# Changing a minibinder against a Bacteroidota tetratricopeptide repeat protein

The binder covers a mostly helical surface on a tetratricopeptide repeat protein from Bacteroidota, where leucines and aromatic rings lie among charged and polar side chains. It is a 92-residue minibinder that faces this surface with helices 1 and 4.

Target sequence: MKDELNGSLVMVIDRQNPGAAARIGLMGEINIDQNSAHVSFGDLHREIVDANDIRVLKDRSSLYRDLLSKTADIDLGDFKTLFKINMLQDRGDPASILEAYHLLQNNPSAINSATDILSDFQRATQPLHPEALKVFSR

Starting binder sequence: NKEEEFKEFVKHFSQIIINYLDENKDSEDLKLTDEQIEKIKNFFKKILEIADMPMDELIKEIDKYFEEEADEFGDFKDKIKDFWDKMKEMFQ

Modelled complex:
């Protein structure tokens, strides 16, 4: 089943507090005009987060193409993390996607290789098809 | 359990290559003939059939199959070897 824009698991990295731990949450309503989205972190804790601080897992197919094409260039530890994430994406259930984000919390050096920034994705996808945030469904 | 994780990695590795070839079979950037694509896919299908072997035996068997068949993989030979070598390094 295709995922909607709302309800996607995301990682929040506060660019103004780089020492703060990355957080995992459920993304809700996206506000394009304010370049932000609602993110729920459980226990009824919800925030409005800048889209530049929100990261989403890369499309599964894009990730394995990167793994295959960039094998020699990827650090061994990062490669193992990215490979595990790609395996979890094949399962696709919410628990597996949450585990994929947990792997990135435990290996922050792999984050840039495994994720897209929400703000960049929105700017890059201003066509007639506004399904820019459904990359996770495929 | 490293043994079980290795087997899962080998299965996923094989599926990645098969999927990549299926998705890119019509791409001129791939630079493989239909016959080469079929041979690479059949190689990995064989690996999937034996993927439950004990780790040390599985490594030896994959190394043996690669030695015997890789010259028929065209330009994809080096990609597969690099990926396989990195897989082995992860579990040494």
């Amino acid at each position: 089943m295709k995922d909607e824009l709302n309800g996607s698991l995301v990682m929040v990295i506060d660019r103004q507090n780089p020492g703060a731990a990355a957080r995992i949450g459920l993304m809700g309503e996206i506000n394009i005009d304010q370049n932000s989205a609602h993110v729920s972190f459980g226990d009824l804790h919800r925030e409005i987060v800048d889209a530049n601080d929100i990261r989403v897992l890369k499309d599964r197919s894009s990730l394995y193409r990167d793994l295959l094409s960039k094998t020699a260039d990827i650090d061994l530890g990062d490669f193992k993390t990215l490979f595990k994430i790609n395996m979890l994406q094949d399962r696709g259930d919410p628990a597996s996607i949450l585990e994929a984000y947990h792997l990135l919390q435990n290996n922050p050096s792999a984050i840039n290789s495994a994720t897209d920034i929400l703000s960049d994705f929105q700017r890059a996808t201003q066509p007639l098809h506004p399904e820019a945030l459904k990359v996770f469904s495929r | 359990n490293k043994e079980e994780e290795f087997k899962e990695f080998v299965k996923h590795f094989s599926q990645i290559i098969i999927n990549y070839l299926d998705e890119n079979k019509d791409s001129e950037d791939l630079k493989l003939t239909d016959e080469q694509i079929e041979k690479i896919k059949n190689f990995f299908k064989k690996i999937l059939e034996i993927a439950d072997m004990p780790m040390d035996e599985l490594i030896k068997e994959i190394d043996k199959y690669f030695e015997e068949e890789a010259d028929e993989f065209g330009d994809f030979k080096d990609k597969i070897k690099d990926f396989w070598d990195k897989m082995k390094e992860m579990f040494q």

All structures and binding outcomes here are computed predictions, and none is measured. Each candidate is compared with the working design, the best so far, which is initially the starting binder. Target residues are always labelled as such; all others belong to the binder.

## E5V/F83L

Problem: E5 on helix 1 forms salt bridges with target K80 and K84, while F83 on helix 4 rests against target L67, L68, F79 and F83. What happens with valine and leucine in their places?

Solution: The candidate comes out far behind in the prediction. V5 has no lasting contact, and L83 retains only target L68 and F79. Lost charge pairing, reduced packing or both could be responsible.

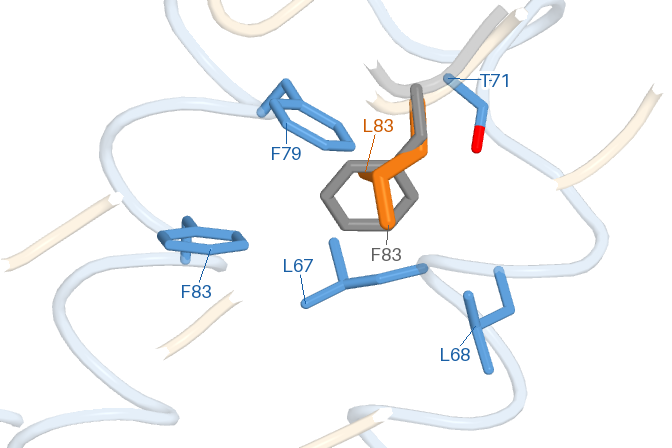
F83L beside target L67, L68, T71, F79 and F83, with the old side chain gray, the new one orange and target residues blue. In every panel, a dashed line is a polar contact in that particular model; the text goes by what most predictions agree on, which may be fewer bonds.

## M87L

Problem: M87 on helix 4 leans on target F83. How does branched leucine compare?

Solution: Predicted binding is about the same, and the working design stays. L87 only grazes target F83, suggesting that close packing here is dispensable.

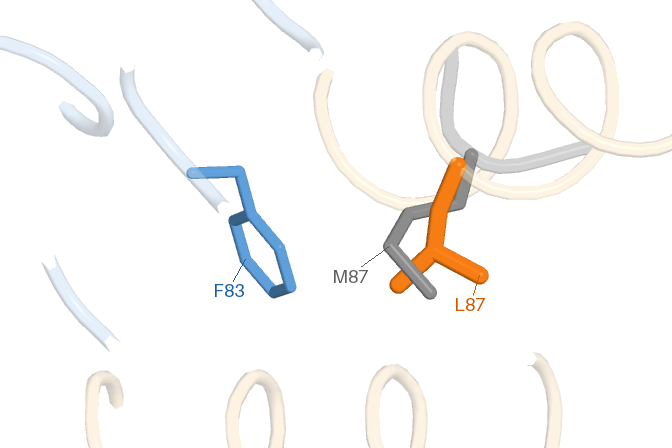
M87L next to target F83.

## E5K

Problem: E5 pairs with target K80 and K84. What does reversing its charge do?

Solution: The modelled interaction gets much weaker, and the binder cannot be placed reliably. The new lysine is probably repelled by the target lysines.

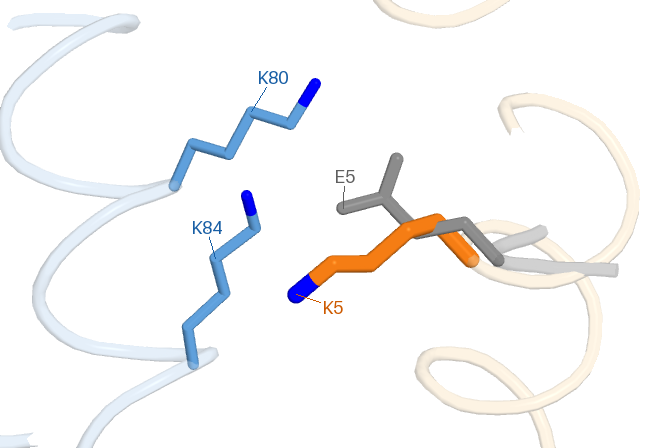
E5K laid onto the earlier design's pose, with target K80 and K84.

## Q15I/E23S

Problem: On helix 1, Q15 has no regular partner, while E23 hydrogen-bonds to target Y64 and pairs with target R65. How do isoleucine and serine fare?

Solution: This candidate is inferior by the score. Neither new residue holds a target contact, and M87 loses target F83. Serine may be too short to reach, though the isoleucine could also contribute.

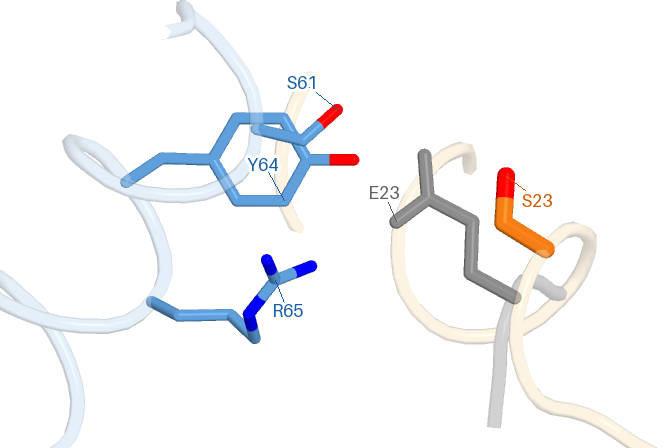
E23S with target S61, Y64 and R65.

## F13W/K86Q

Problem: F13 on helix 1 just brushes target F83. K86 on helix 4 hydrogen-bonds to the backbone of target T71 and I74 and lies along target T71, L76 and F79. What follows from tryptophan and glutamine?

Solution: The pair is predicted to impair binding severely. W13 still hardly meets target F83, and Q86 keeps the backbone bonds but loses target L76. H12 stops packing against target N86, and E23 loses its bridge to target R65. Either tryptophan's bulk or the loss of lysine's length and charge may matter.

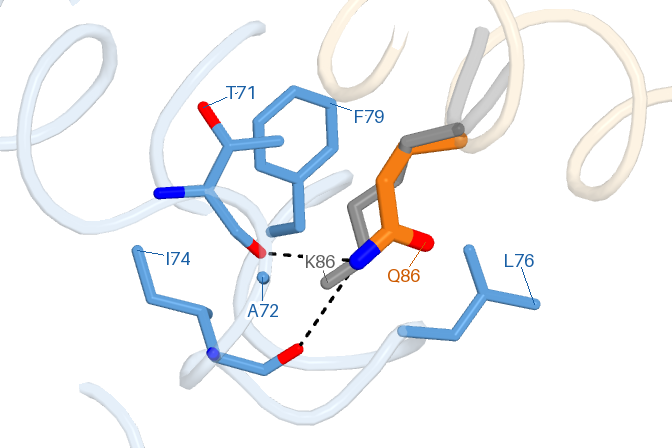
K86Q among target T71, A72, I74, L76 and F79.

## F13Y/N19V

Problem: On helix 1, F13 and N19 only skim target F83 and Y64, respectively. What do tyrosine and valine do?

Solution: The candidate is less likely to bind, by the model. Y13 reaches target Y64, L68 and F83, but packing lapses between H12 and target N86 and between I16 and target F83, as does the bridge from E23 to target R65. Either change may shift helix 1.

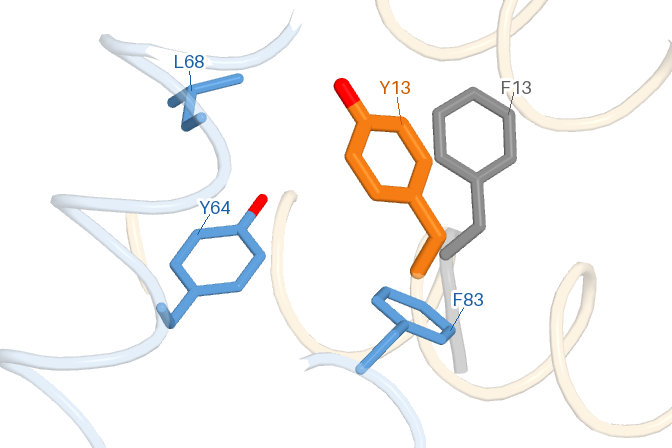
F13Y with target Y64, L68 and F83.

## F9K

Problem: F9 on helix 1 nestles against target K80, F83, K84 and M87. What if it becomes lysine?

Solution: The change falls far behind in the prediction, leaving no trustworthy arrangement of the complex. A positive charge probably suits neither the nonpolar patch nor the adjacent target lysines.

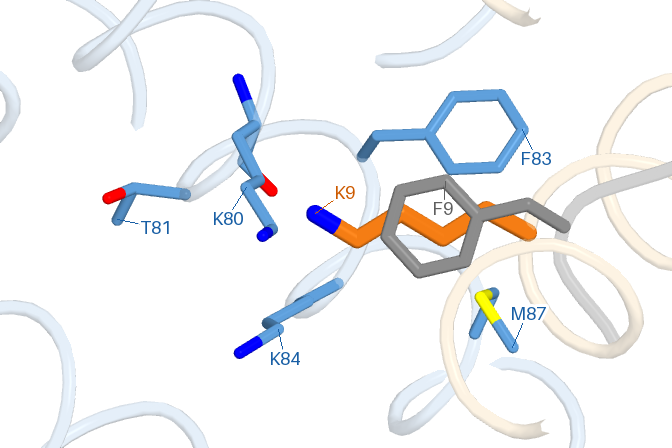
F9K laid onto the earlier design's pose, with target K80, T81, F83, K84 and M87.

## M87F

Problem: Binder M87 touches the ring of target F83. How does an aromatic replacement fare?

Solution: The modelled interaction gets weaker. F87 meets target F79 and F83, and F13 settles against target F83, so the contacts do not explain the decline.

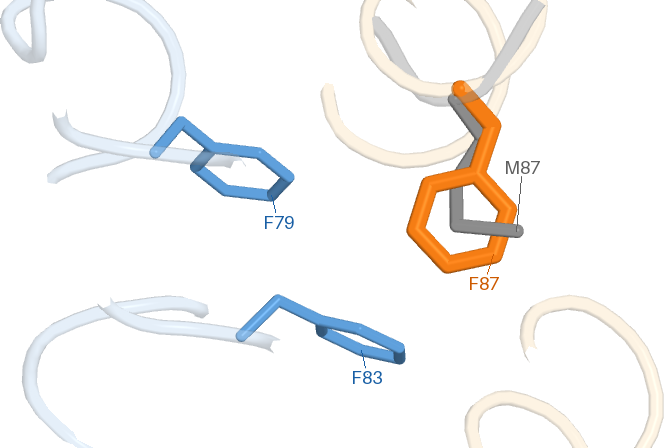
M87F beside target F79 and F83.

## H12V

Problem: H12 on helix 1 sits against target F83, N86, M87 and D90, hydrogen-bonding to target N86 and D90. What is the effect of valine?

Solution: By the score, the candidate is greatly inferior. V12 keeps only target F83 and M87, while E23 trades target Y64 and R65 for a salt bridge with target R60. Valine's side chain cannot form histidine's hydrogen bonds, a likely cause.

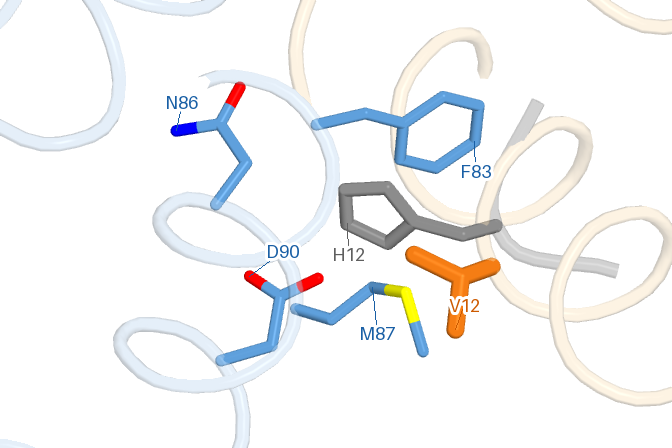
H12V with target F83, N86, M87 and D90.

## E23I/F76P

Problem: E23 bonds with target Y64 and R65, and F76 on helix 4 covers target L68. What comes of isoleucine and proline?

Solution: Together they are predicted to impair binding. I23 has no stable partner, and P76 meets target F136 instead. Proline may distort the helix, but its effect cannot be separated from the loss of glutamate.

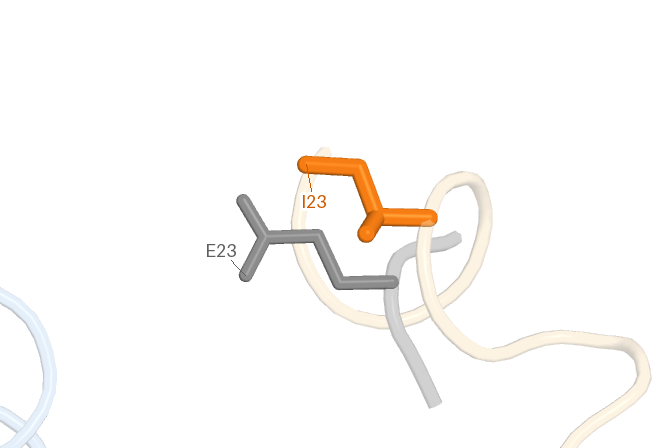
E23I with the old binder laid onto the new pose and no target residue near enough to draw.

## E23D/M87L

Problem: E23 engages target Y64 and R65, and M87 contacts target F83. How does a shorter acid combine with leucine?

Solution: The candidate comes out roughly level in the prediction and is not kept. D23 holds the hydrogen bond to target Y64, and L87 again only grazes target F83. The missing salt bridge to target R65 appears inessential.

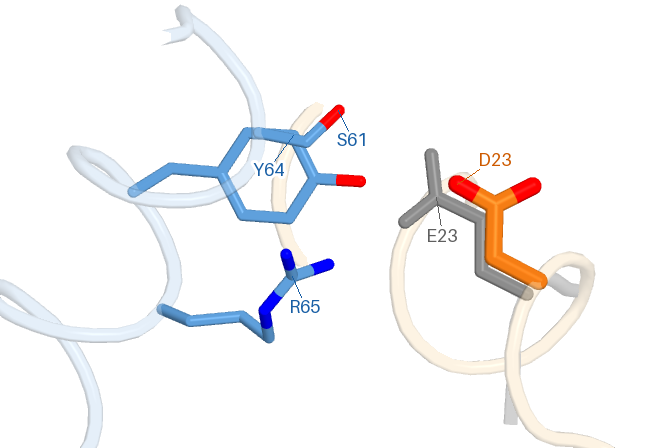
E23D with target S61, Y64 and R65.

## E89R

Problem: E89 on helix 4 lies against target L76. What does the opposite charge do here?

Solution: The modelled interaction is essentially unchanged, so E89 stays. R89 also lies against target L76, while E5 loses its bridge to target K80. The contact with leucine probably uses the side chain's carbon stem, whatever its charge.

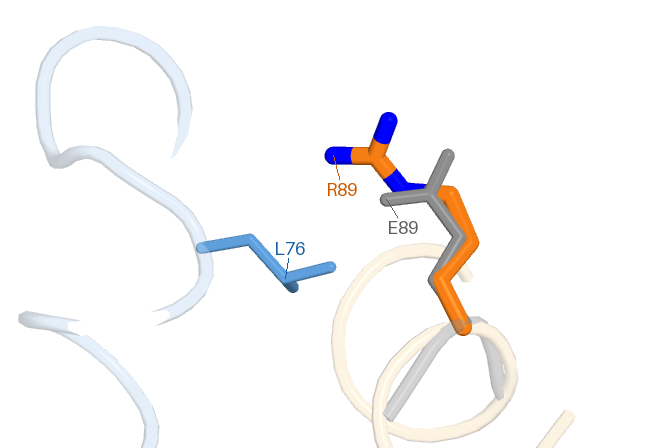
E89R beside target L76, with the old binder laid onto the new pose.

## H12S

Problem: H12 spans target F83, N86, M87 and D90. How does small, polar serine compare?

Solution: Binding becomes far less likely, by the model. S12 touches only target M87, and E23 loses its bridge to target R65. Taken with valine, this suggests that the site needs both reach and hydrogen bonding.

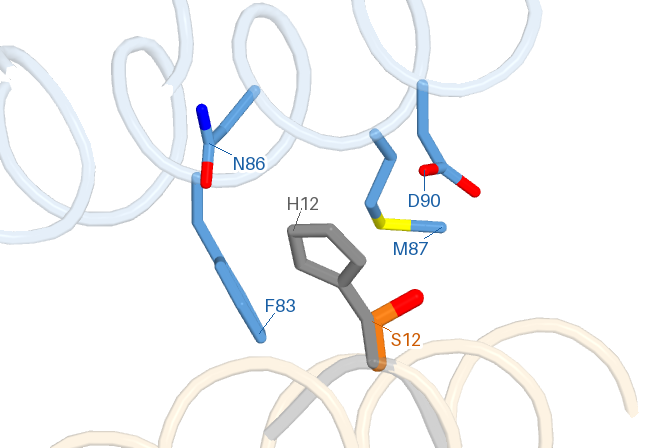
H12S with target F83, N86, M87 and D90.

## I17T

Problem: I17 on helix 1 makes a nonpolar contact with target L68. What happens with threonine?

Solution: The candidate comes out ahead in the prediction and becomes the working design. T17 hydrogen-bonds to target Y64. New packing joins F13 to target F83, K79 to target L68, and F83 to target Y64. Meanwhile I16 leaves target F83, and E23 loses its bonds to target Y64 and R65. The smaller, hydroxyl-bearing side chain may let the helices settle around the target tyrosine.

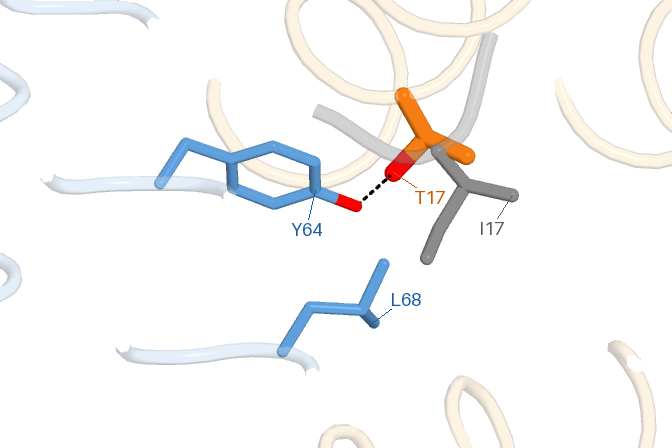
I17T with target Y64 and L68.

## F9M

Problem: In the working design, now carrying T17, F9 contacts target K80, F83, K84 and M87. How does methionine fare?

Solution: It about ties by the score and is not adopted. M9 retains target F83 and M87. Binder M87 replaces F13 against target F83, and E5 loses its bridge to target K80. Unlike lysine, methionine seems to preserve the nonpolar packing that matters.

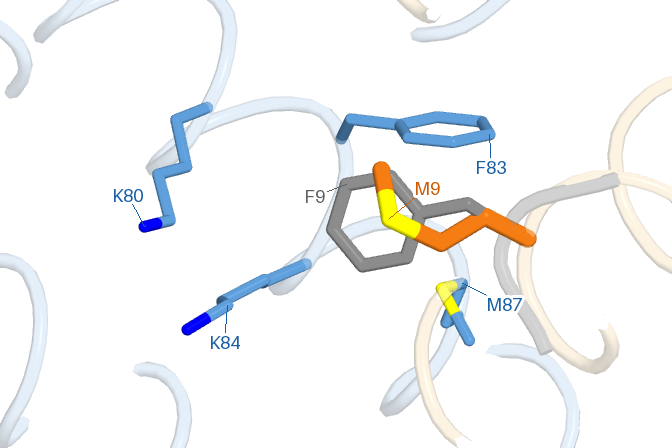
F9M with target K80, F83, K84 and M87.

## F9M/F83I

Problem: F9 touches target K80, F83, K84 and M87, while binder F83 touches target Y64, L67, L68, F79 and F83. What if methionine and isoleucine replace these rings?

Solution: The pair is predicted to improve binding, and both changes are kept. M9 holds target F83 and M87, and I83 fits against target Y64, L67, L68, T71 and F79. T17 adds packing with target Y64, D82 with target A72, and M87 with target F79, though E5 loses target K80. Since F9M alone is neutral, F83I probably supplies the gain, at least alongside M9. Its compact shape may seat helix 4 more closely.

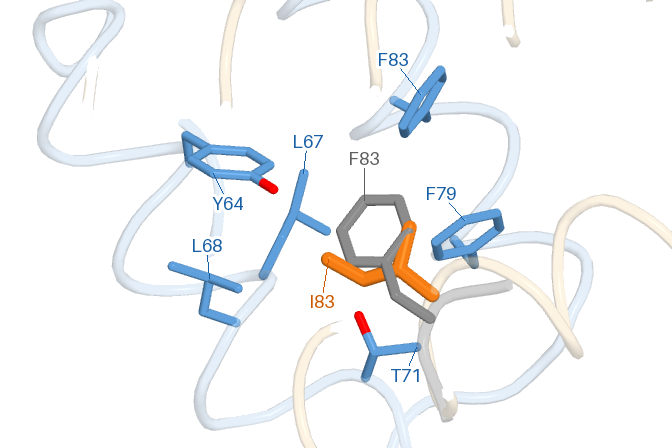
F83I among target Y64, L67, L68, T71, F79 and F83.

## The design with F9M/I17T/F83I

The best design overall carries F9M/I17T/F83I. It comes out ahead of the start in the prediction, with a confidently modelled interface.

Final binder sequence: NKEEEFKEMVKHFSQITINYLDENKDSEDLKLTDEQIEKIKNFFKKILEIADMPMDELIKEIDKYFEEEADEFGDFKDKIKDIWDKMKEMFQ

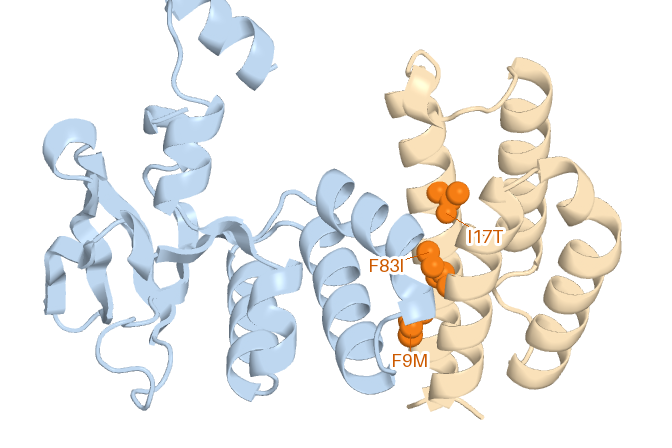
The whole final complex, with the target pale blue, the binder pale orange and side chains that differ from the start as orange spheres.

## What this target wants from a binder

On helix 1, the predictions favor an acid at position 5 near target K84, methionine or phenylalanine at 9 against target F83 and M87, and histidine at 12 reaching target N86 and D90. Threonine at 17 offers a hydrogen bond to target Y64. Y20 also covers target Y64, R65 and L68, though no candidate tests it.

On helix 4, they favor isoleucine at 83, tested alongside M9, and methionine or leucine at 87. K86 binds the backbone of target T71 and I74, but its contribution is never isolated. Position 89 accepts either glutamate or arginine.

The predictions argue against lysine at 5 or 9, small replacements for H12, and phenylalanine at 87. Proline at 76, larger rings at 13 and uncharged residues at 23 are suspect, but appear only in paired changes. Extra contacts alone do not ensure stronger predicted binding.